A binder to this site on the Streptomyces DUF4873 domain-containing protein had to cover nonpolar side chains on a helix while accommodating the acidic residues and histidines around them and on a neighboring loop. Burying the former releases ordered water, but burying the latter is costly unless they find new partners. The binder was a nanobody, and each mutant was built from and compared with the best design up to that point, called the working design. All structures and binding changes came from computational prediction, and none was measured experimentally.

Target sequence: MTSRYEGDAVLMAGRLQIPVEAHLVTVDPDGWRGSLRGVPTSRVFDLHDSDVLRLSMPDGQVRQVHMEQASHAHESEFTVVPVSGDGPPPFS

Starting nanobody: EVQLVESGGGLVQPGRSLTLSCAASGFTFSNSLAGWYRQAPGKQRELVAAISGGYTYYADSVKGRFTISRDNAKNSIYLQMNSLRPEDTALYYCAALDESTPILYWGQGTQVTVSS

Here is the predicted structure of the unmutated complex.
Amino acid sequence: MTSRYEGDAVLMAGRLQIPVEAHLVTVDPDGWRGSLRGVPTSRVFDLHDSDVLRLSMPDGQVRQVHMEQASHAHESEFTVVPVSGDGPPPFS
Amino acid sequence: EVQLVESGGGLVQPGRSLTLSCAASGFTFSNSLAGWYRQAPGKQRELVAAISGGYTYYADSVKGRFTISRDNAKNSIYLQMNSLRPEDTALYYCAALDESTPILYWGQGTQVTVSS
């Protein structure tokens, strides 16, 4: 069964908290992936410099995320960050 | 092996100009997000300027005084610093993201000191 989430979330890198629009889907048999939209391009170095990234959902659920390789250049004020997570998704 | 080597720092009087350079080997700036950070003693490191494709970014504290640029033929980025102030005193670092790995690389820094 596949579920999706499209909505607000907060991307956290240490003390840095970035409001994002998360577009996520479950991946069988376990895991989830998607994209985080509205990330300021000026924050991309900080995201890559962080040891651990977390995604916080409006309902209080928090999960570790990993940035995936992107084919898109960082050519505008905002960028889309592809992400993945292992295990239970932060949505249902 | 990727190396980023900064140069062009020094001691200058307020109001003067400096140009910082960052030359890369083992890495190509033309397809990357690259930029300049600075860190003053006792302060957090801050992004000063960044460049990616046709997009540029400047911190509010340097807008109108600093200009970032890229020269693909020399595989280098530059920071032109005009109207320097004592508060610009810091160690300046080159940073670049290899988007294919993705690995963030740092140079070792070049000192800029603005004092009368």

Residues were numbered sequentially along each chain, not by an antibody scheme. In the starting model, the binder's framework, CDR1 and CDR3 covered the target's helical stretch from Thr41 to Asp49, while CDR2 and CDR3 met the target loop between Gln69 and Glu77.

The first mutant, Y55W+T56I, altered CDR2, where Tyr55 lay against target Thr41, Glu75, Ser76 and Glu77 and Thr56 had no stable contact. It was predicted to improve binding and became the working design. Trp55 met the same four residues, and Ile56 stayed off the target. The larger indole probably covered this patch more fully, although the two mutations were not separated.

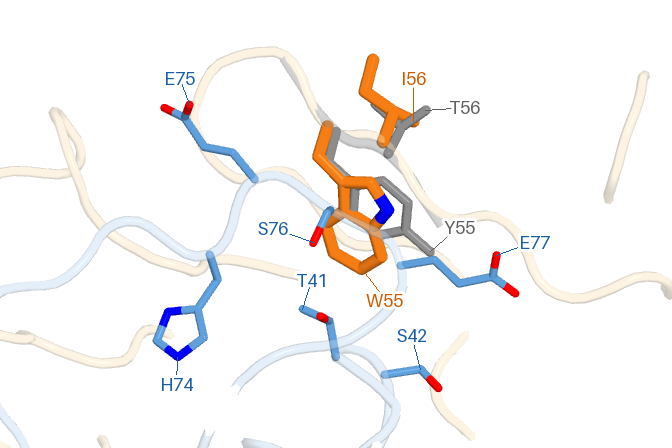
Y55W+T56I near target Thr41 and Glu75 to Glu77, with old side chains in gray, new ones in orange and target residues in blue. Here and below, any dashes link polar atoms that lie close in one sampled model; only those that persist from model to model count as bonds in the text.

In A34W+L104I, the replaced Ala34 had only grazed target Phe45, whereas Leu104 in CDR3 had rested on Phe45, His48 and Asp49. The pair was computed to be unfavorable. Both new residues kept those partners, but binder Tyr37 lost its hydrogen bond to target Asp46 and binder Leu47 left Phe45, among other gains and losses. Added bulk or altered branching may have shifted the framework on the helix.

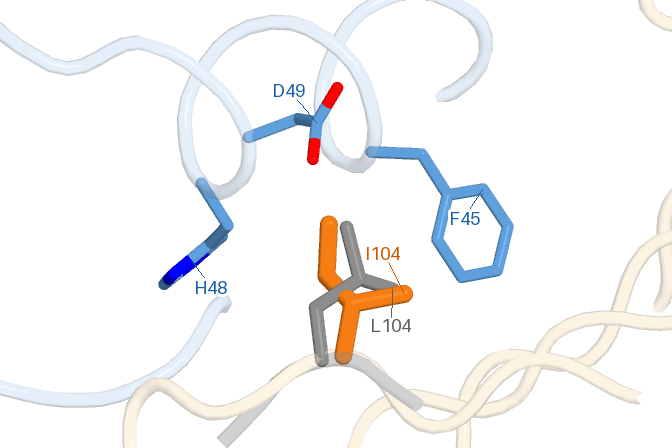
L104I beside target Phe45, His48 and Asp49.

S52D+W55Y restored tyrosine at the Trp55 patch and replaced Ser52, which touched target His74 and hydrogen-bonded to its backbone. Predicted binding was greatly reduced, and the complex could not be modelled reliably. Since the starting design had accommodated Tyr55, a carboxylate near the loop backbone and target Glu75 was a plausible cause, though not an isolated one.

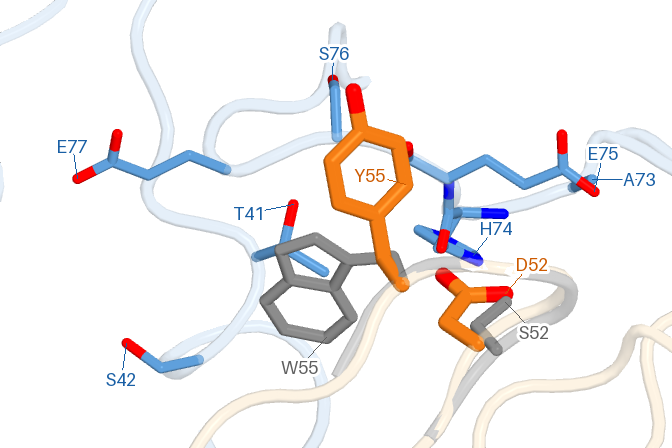
S52D+W55Y laid onto the earlier pose, near target Thr41 and Ala73 to Glu77.

W55H+A95M changed Trp55 together with Ala95, which sat against target Phe45. This mutant was predicted to impair binding severely. No dependable binding geometry emerged, so a loss of ring surface could not be distinguished from crowding by methionine.

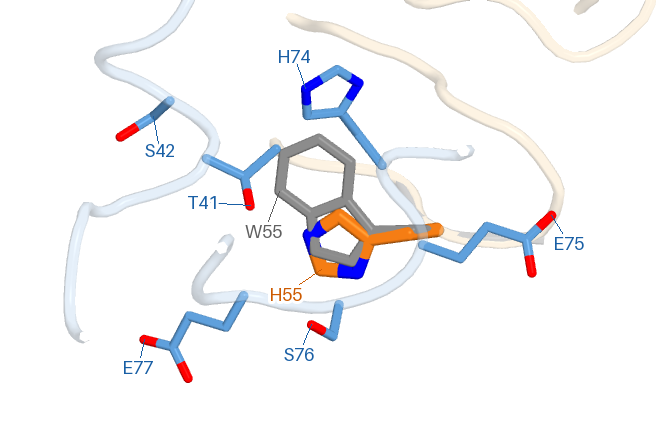
W55H superimposed on the earlier pose, near target Thr41 and Glu75 to Glu77.

S52Q lengthened the CDR2 side chain that bonded to the backbone of target His74. Predicted binding was reduced. Gln52 still touched His74 but lacked the hydrogen bond, and binder Leu33 lost contact with that histidine. Glutamine was probably too long to place its polar group where the serine hydroxyl had been.

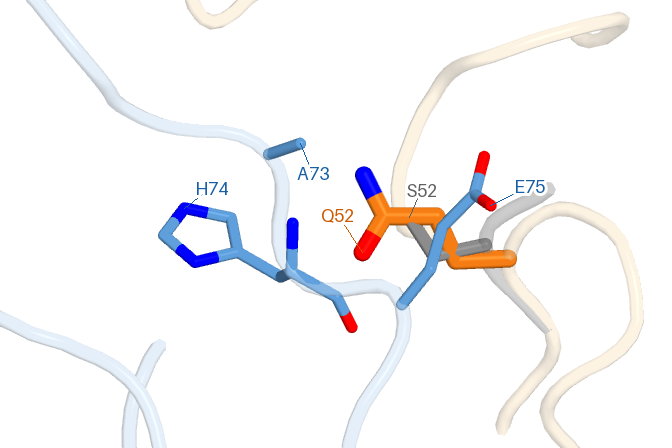
S52Q beside target Ala73, His74 and Glu75.

W55H alone put a smaller ring in place of the indole spanning target Thr41 and Glu75 to Glu77. It was computed to be strongly unfavorable, with no reliable placement of the binder. Histidine was therefore sufficient for a large loss without A95M, presumably because imidazole offered less surface and more polarity.

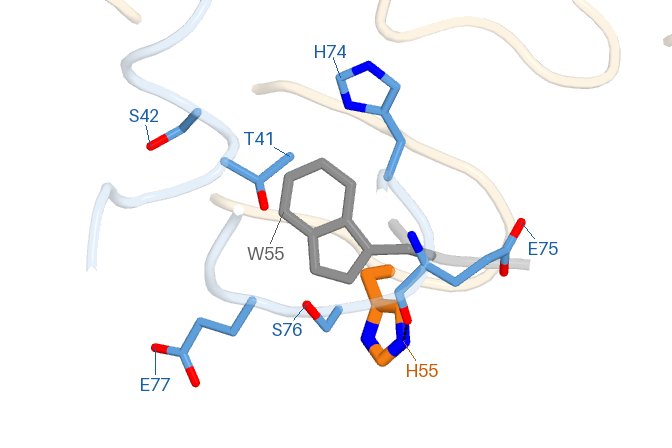
W55H with target Thr41, Ser42 and His74 to Glu77.

W55R introduced a positive charge at the same position, where tryptophan contacted two target glutamates. Predicted binding was sharply reduced, and the model gave no trustworthy complex. Possible charge pairing evidently did not replace a broad, rigid ring, perhaps because exposed salt bridges compete with water.

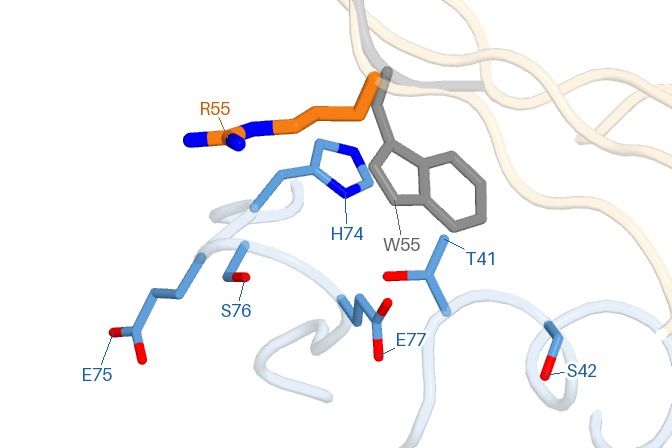
W55R near target Thr41, Glu75, Ser76 and Glu77.

W55Q+Y57Q exchanged two CDR2 aromatics for amides: Trp55, on the target loop, and Tyr57, on target Ser42. It was predicted to impair binding greatly and left the binder's position uncertain. This agreed with a need for a large ring at 55 but did not establish the contribution of Tyr57.

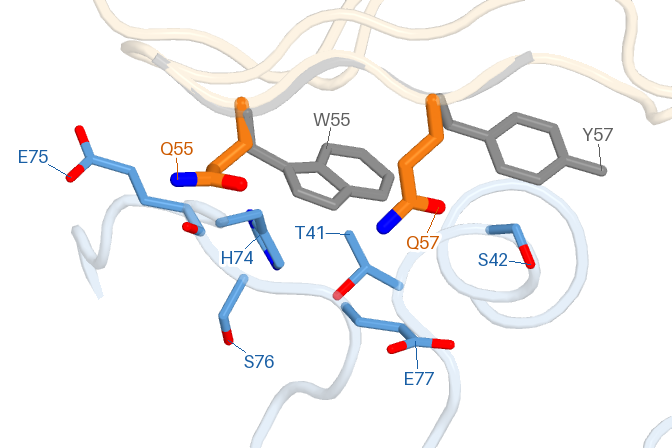
W55Q+Y57Q overlaid on the earlier pose, near target Thr41, Ser42 and His74 to Glu77.

E99Y replaced a CDR3 glutamate that touched and hydrogen-bonded to target His74. The mutation was computed to be favorable and was carried forward. Tyr99 lay against both Ala73 and His74 and bonded to the His74 backbone, while binder Leu33 and Ser52 ceased to pack against that histidine. The ring likely covered more of the loop, and removing a negative charge may also have suited this acidic site.

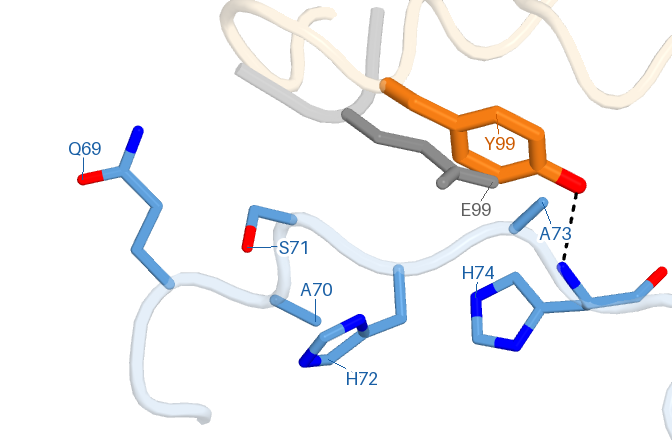
E99Y beside target Gln69 to His74.

T101H+L104G altered Thr101, which only brushed target Gln69, and removed the leucine side chain from target Phe45, His48 and Asp49. Predicted binding was greatly reduced. His101 remained peripheral, Gly104 kept only a marginal contact with His48, and binder Leu47 separated from Phe45. Lost nonpolar packing and a looser backbone at 104 were the likelier causes, although T101H could have contributed.

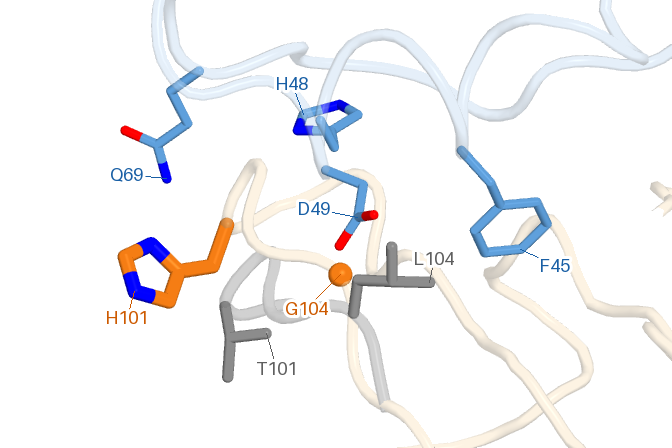
T101H+L104G with target Phe45, His48, Asp49 and Gln69.

P102N changed a CDR3 proline that by then contacted target His48 and Gln69. Predicted binding was improved, and this mutant became the working design. Asn102 retained only Gln69, and binder Leu97 lost a contact with target Phe45 that had appeared with E99Y. The contacts did not explain the gain; release of proline's backbone constraint was one possibility.

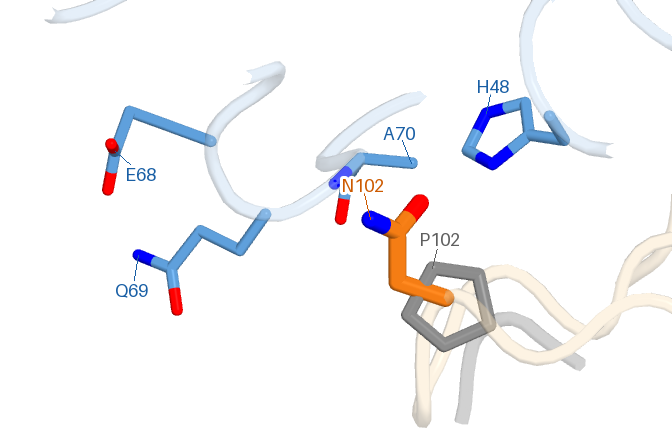
P102N near target His48, Glu68, Gln69 and Ala70.

A96G+L104I modified Ala96, at the edge of target Phe45, and Leu104, on Phe45, His48 and Asp49. The combination was computed to be unfavorable. Gly96 stayed marginal, and Ile104 no longer reached Asp49. Both mutants containing isoleucine at 104 had thus lost ground, suggesting that leucine's shape fitted better, but each carried a second mutation.

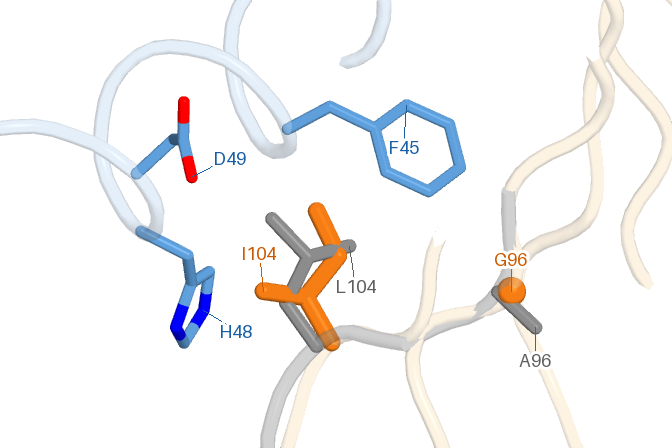
A96G+L104I beside target Phe45, His48 and Asp49.

S52K substituted a long cation for the serine bonded to the target His74 backbone. It was predicted to impair binding severely. Lys52 made only glancing contacts and no such bond. Despite some new contacts elsewhere, binder Tyr99 lost its packing against His74, and binder Arg45 lost a salt bridge to target Asp46. Like the aspartate and glutamine mutants, this pointed to a space suited to a small, neutral hydrogen-bonding group.

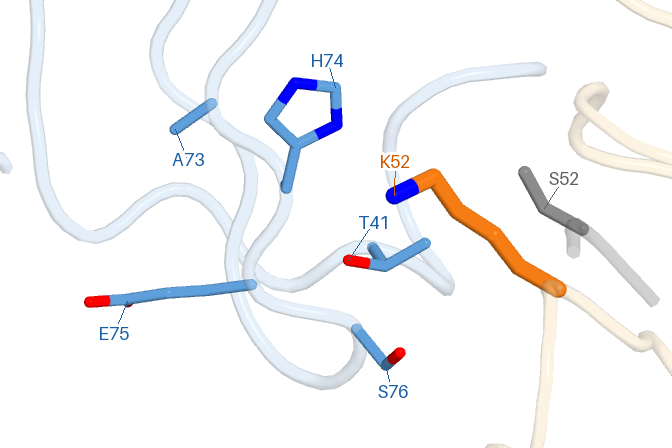
S52K near target Thr41 and Ala73 to Ser76.

L97I moved the branch point of a CDR3 side chain resting on target His48. Predicted binding was reduced, even though Ile97 reached Val44 and Phe45 as well as His48, and binder Asn102 gained a hydrogen bond to His48. The bond from binder Tyr37 to target Asp46 disappeared, so the added contacts may have come at the expense of the framework's fit.

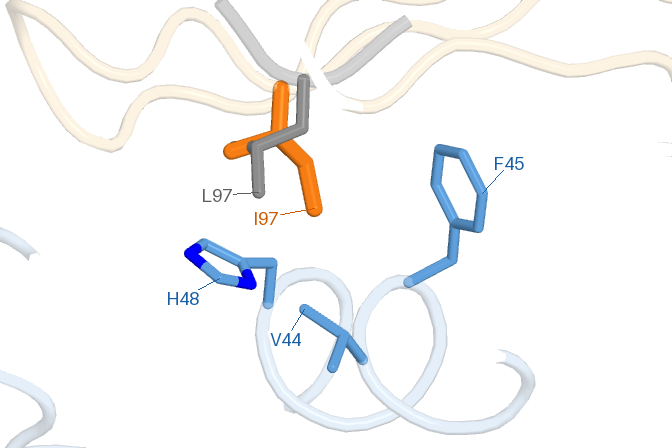
L97I with target Val44, Phe45 and His48.

Y99M put a flexible, nonpolar chain in place of the ring on target Ala73 and His74. It was computed to be unfavorable. Met99 touched only His74, and binder Leu33 regained its contact there. Because methionine is also uncharged, tyrosine's advantage probably involved its flat surface and not just the removal of glutamate's charge.

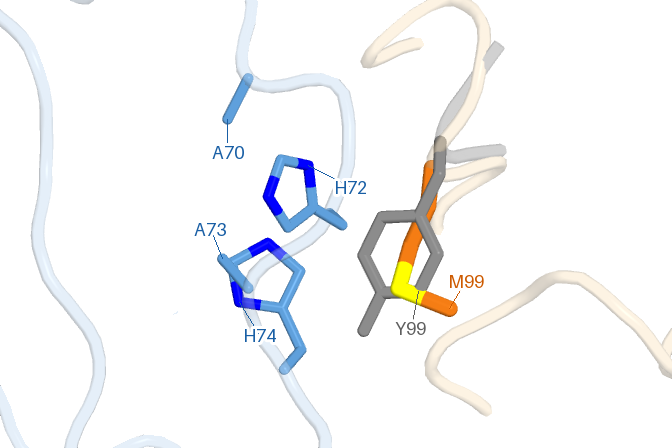
Y99M beside target Ala70, His72, Ala73 and His74.

G54S added a small side chain at a CDR2 position with no persistent target contact. Predicted binding was essentially unchanged, and the mutation was not kept. Ser54 likewise stayed off the target, consistent with a position outside the interface.

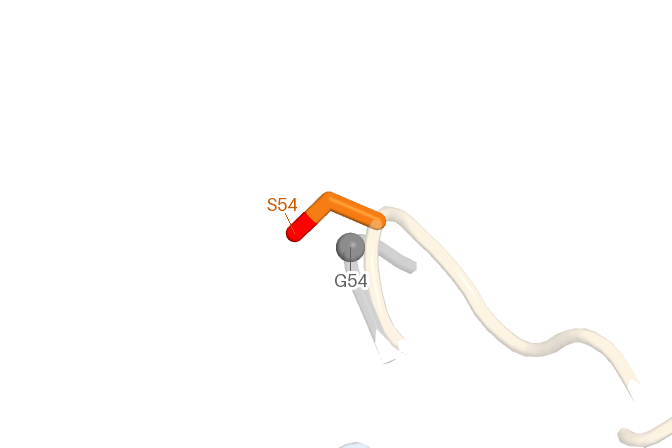
G54S, with no target residue close enough to be drawn.

The best design overall carried Y55W+T56I+E99Y+P102N. Its predicted binding was greatly improved over the start, and its interface was modelled with confidence.

Final nanobody: EVQLVESGGGLVQPGRSLTLSCAASGFTFSNSLAGWYRQAPGKQRELVAAISGGWIYYADSVKGRFTISRDNAKNSIYLQMNSLRPEDTALYYCAALDYSTNILYWGQGTQVTVSS

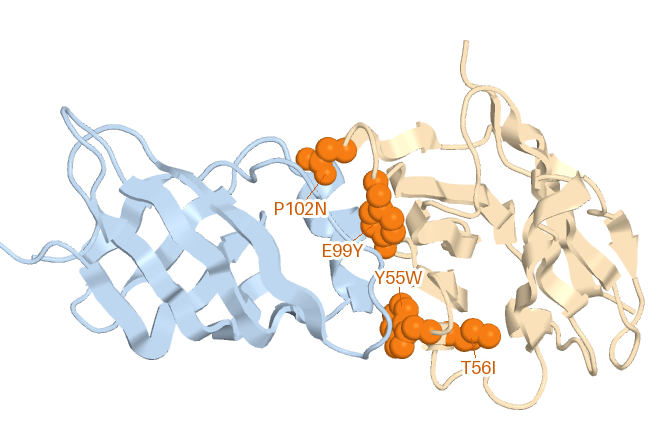
The final complex, with the target in pale blue, the binder in pale orange and side chains that differ from the start as orange spheres.

Along the target helix, the predictions favored a nonpolar cradle for Phe45, formed by binder Leu33, Tyr37, Leu47, Ala95 and Leu104, with Leu97 on target His48. Polar framework contacts bordered it: binder Tyr37 bonded to Asp46, Arg45 paired with Asp46 and Asp49, and Gln44 bonded to target Arg15, although these framework positions were never varied. Along the target loop, the predictions favored large aromatics, tryptophan at 55 and tyrosine at 99, with a small serine at 52 to bond to the His74 backbone and asparagine over proline at 102. They disfavored smaller polar or charged residues at 55, longer or charged ones at 52, methionine in place of Tyr99, isoleucine at 97 and, on the evidence of double mutants only, glycine or isoleucine at 104.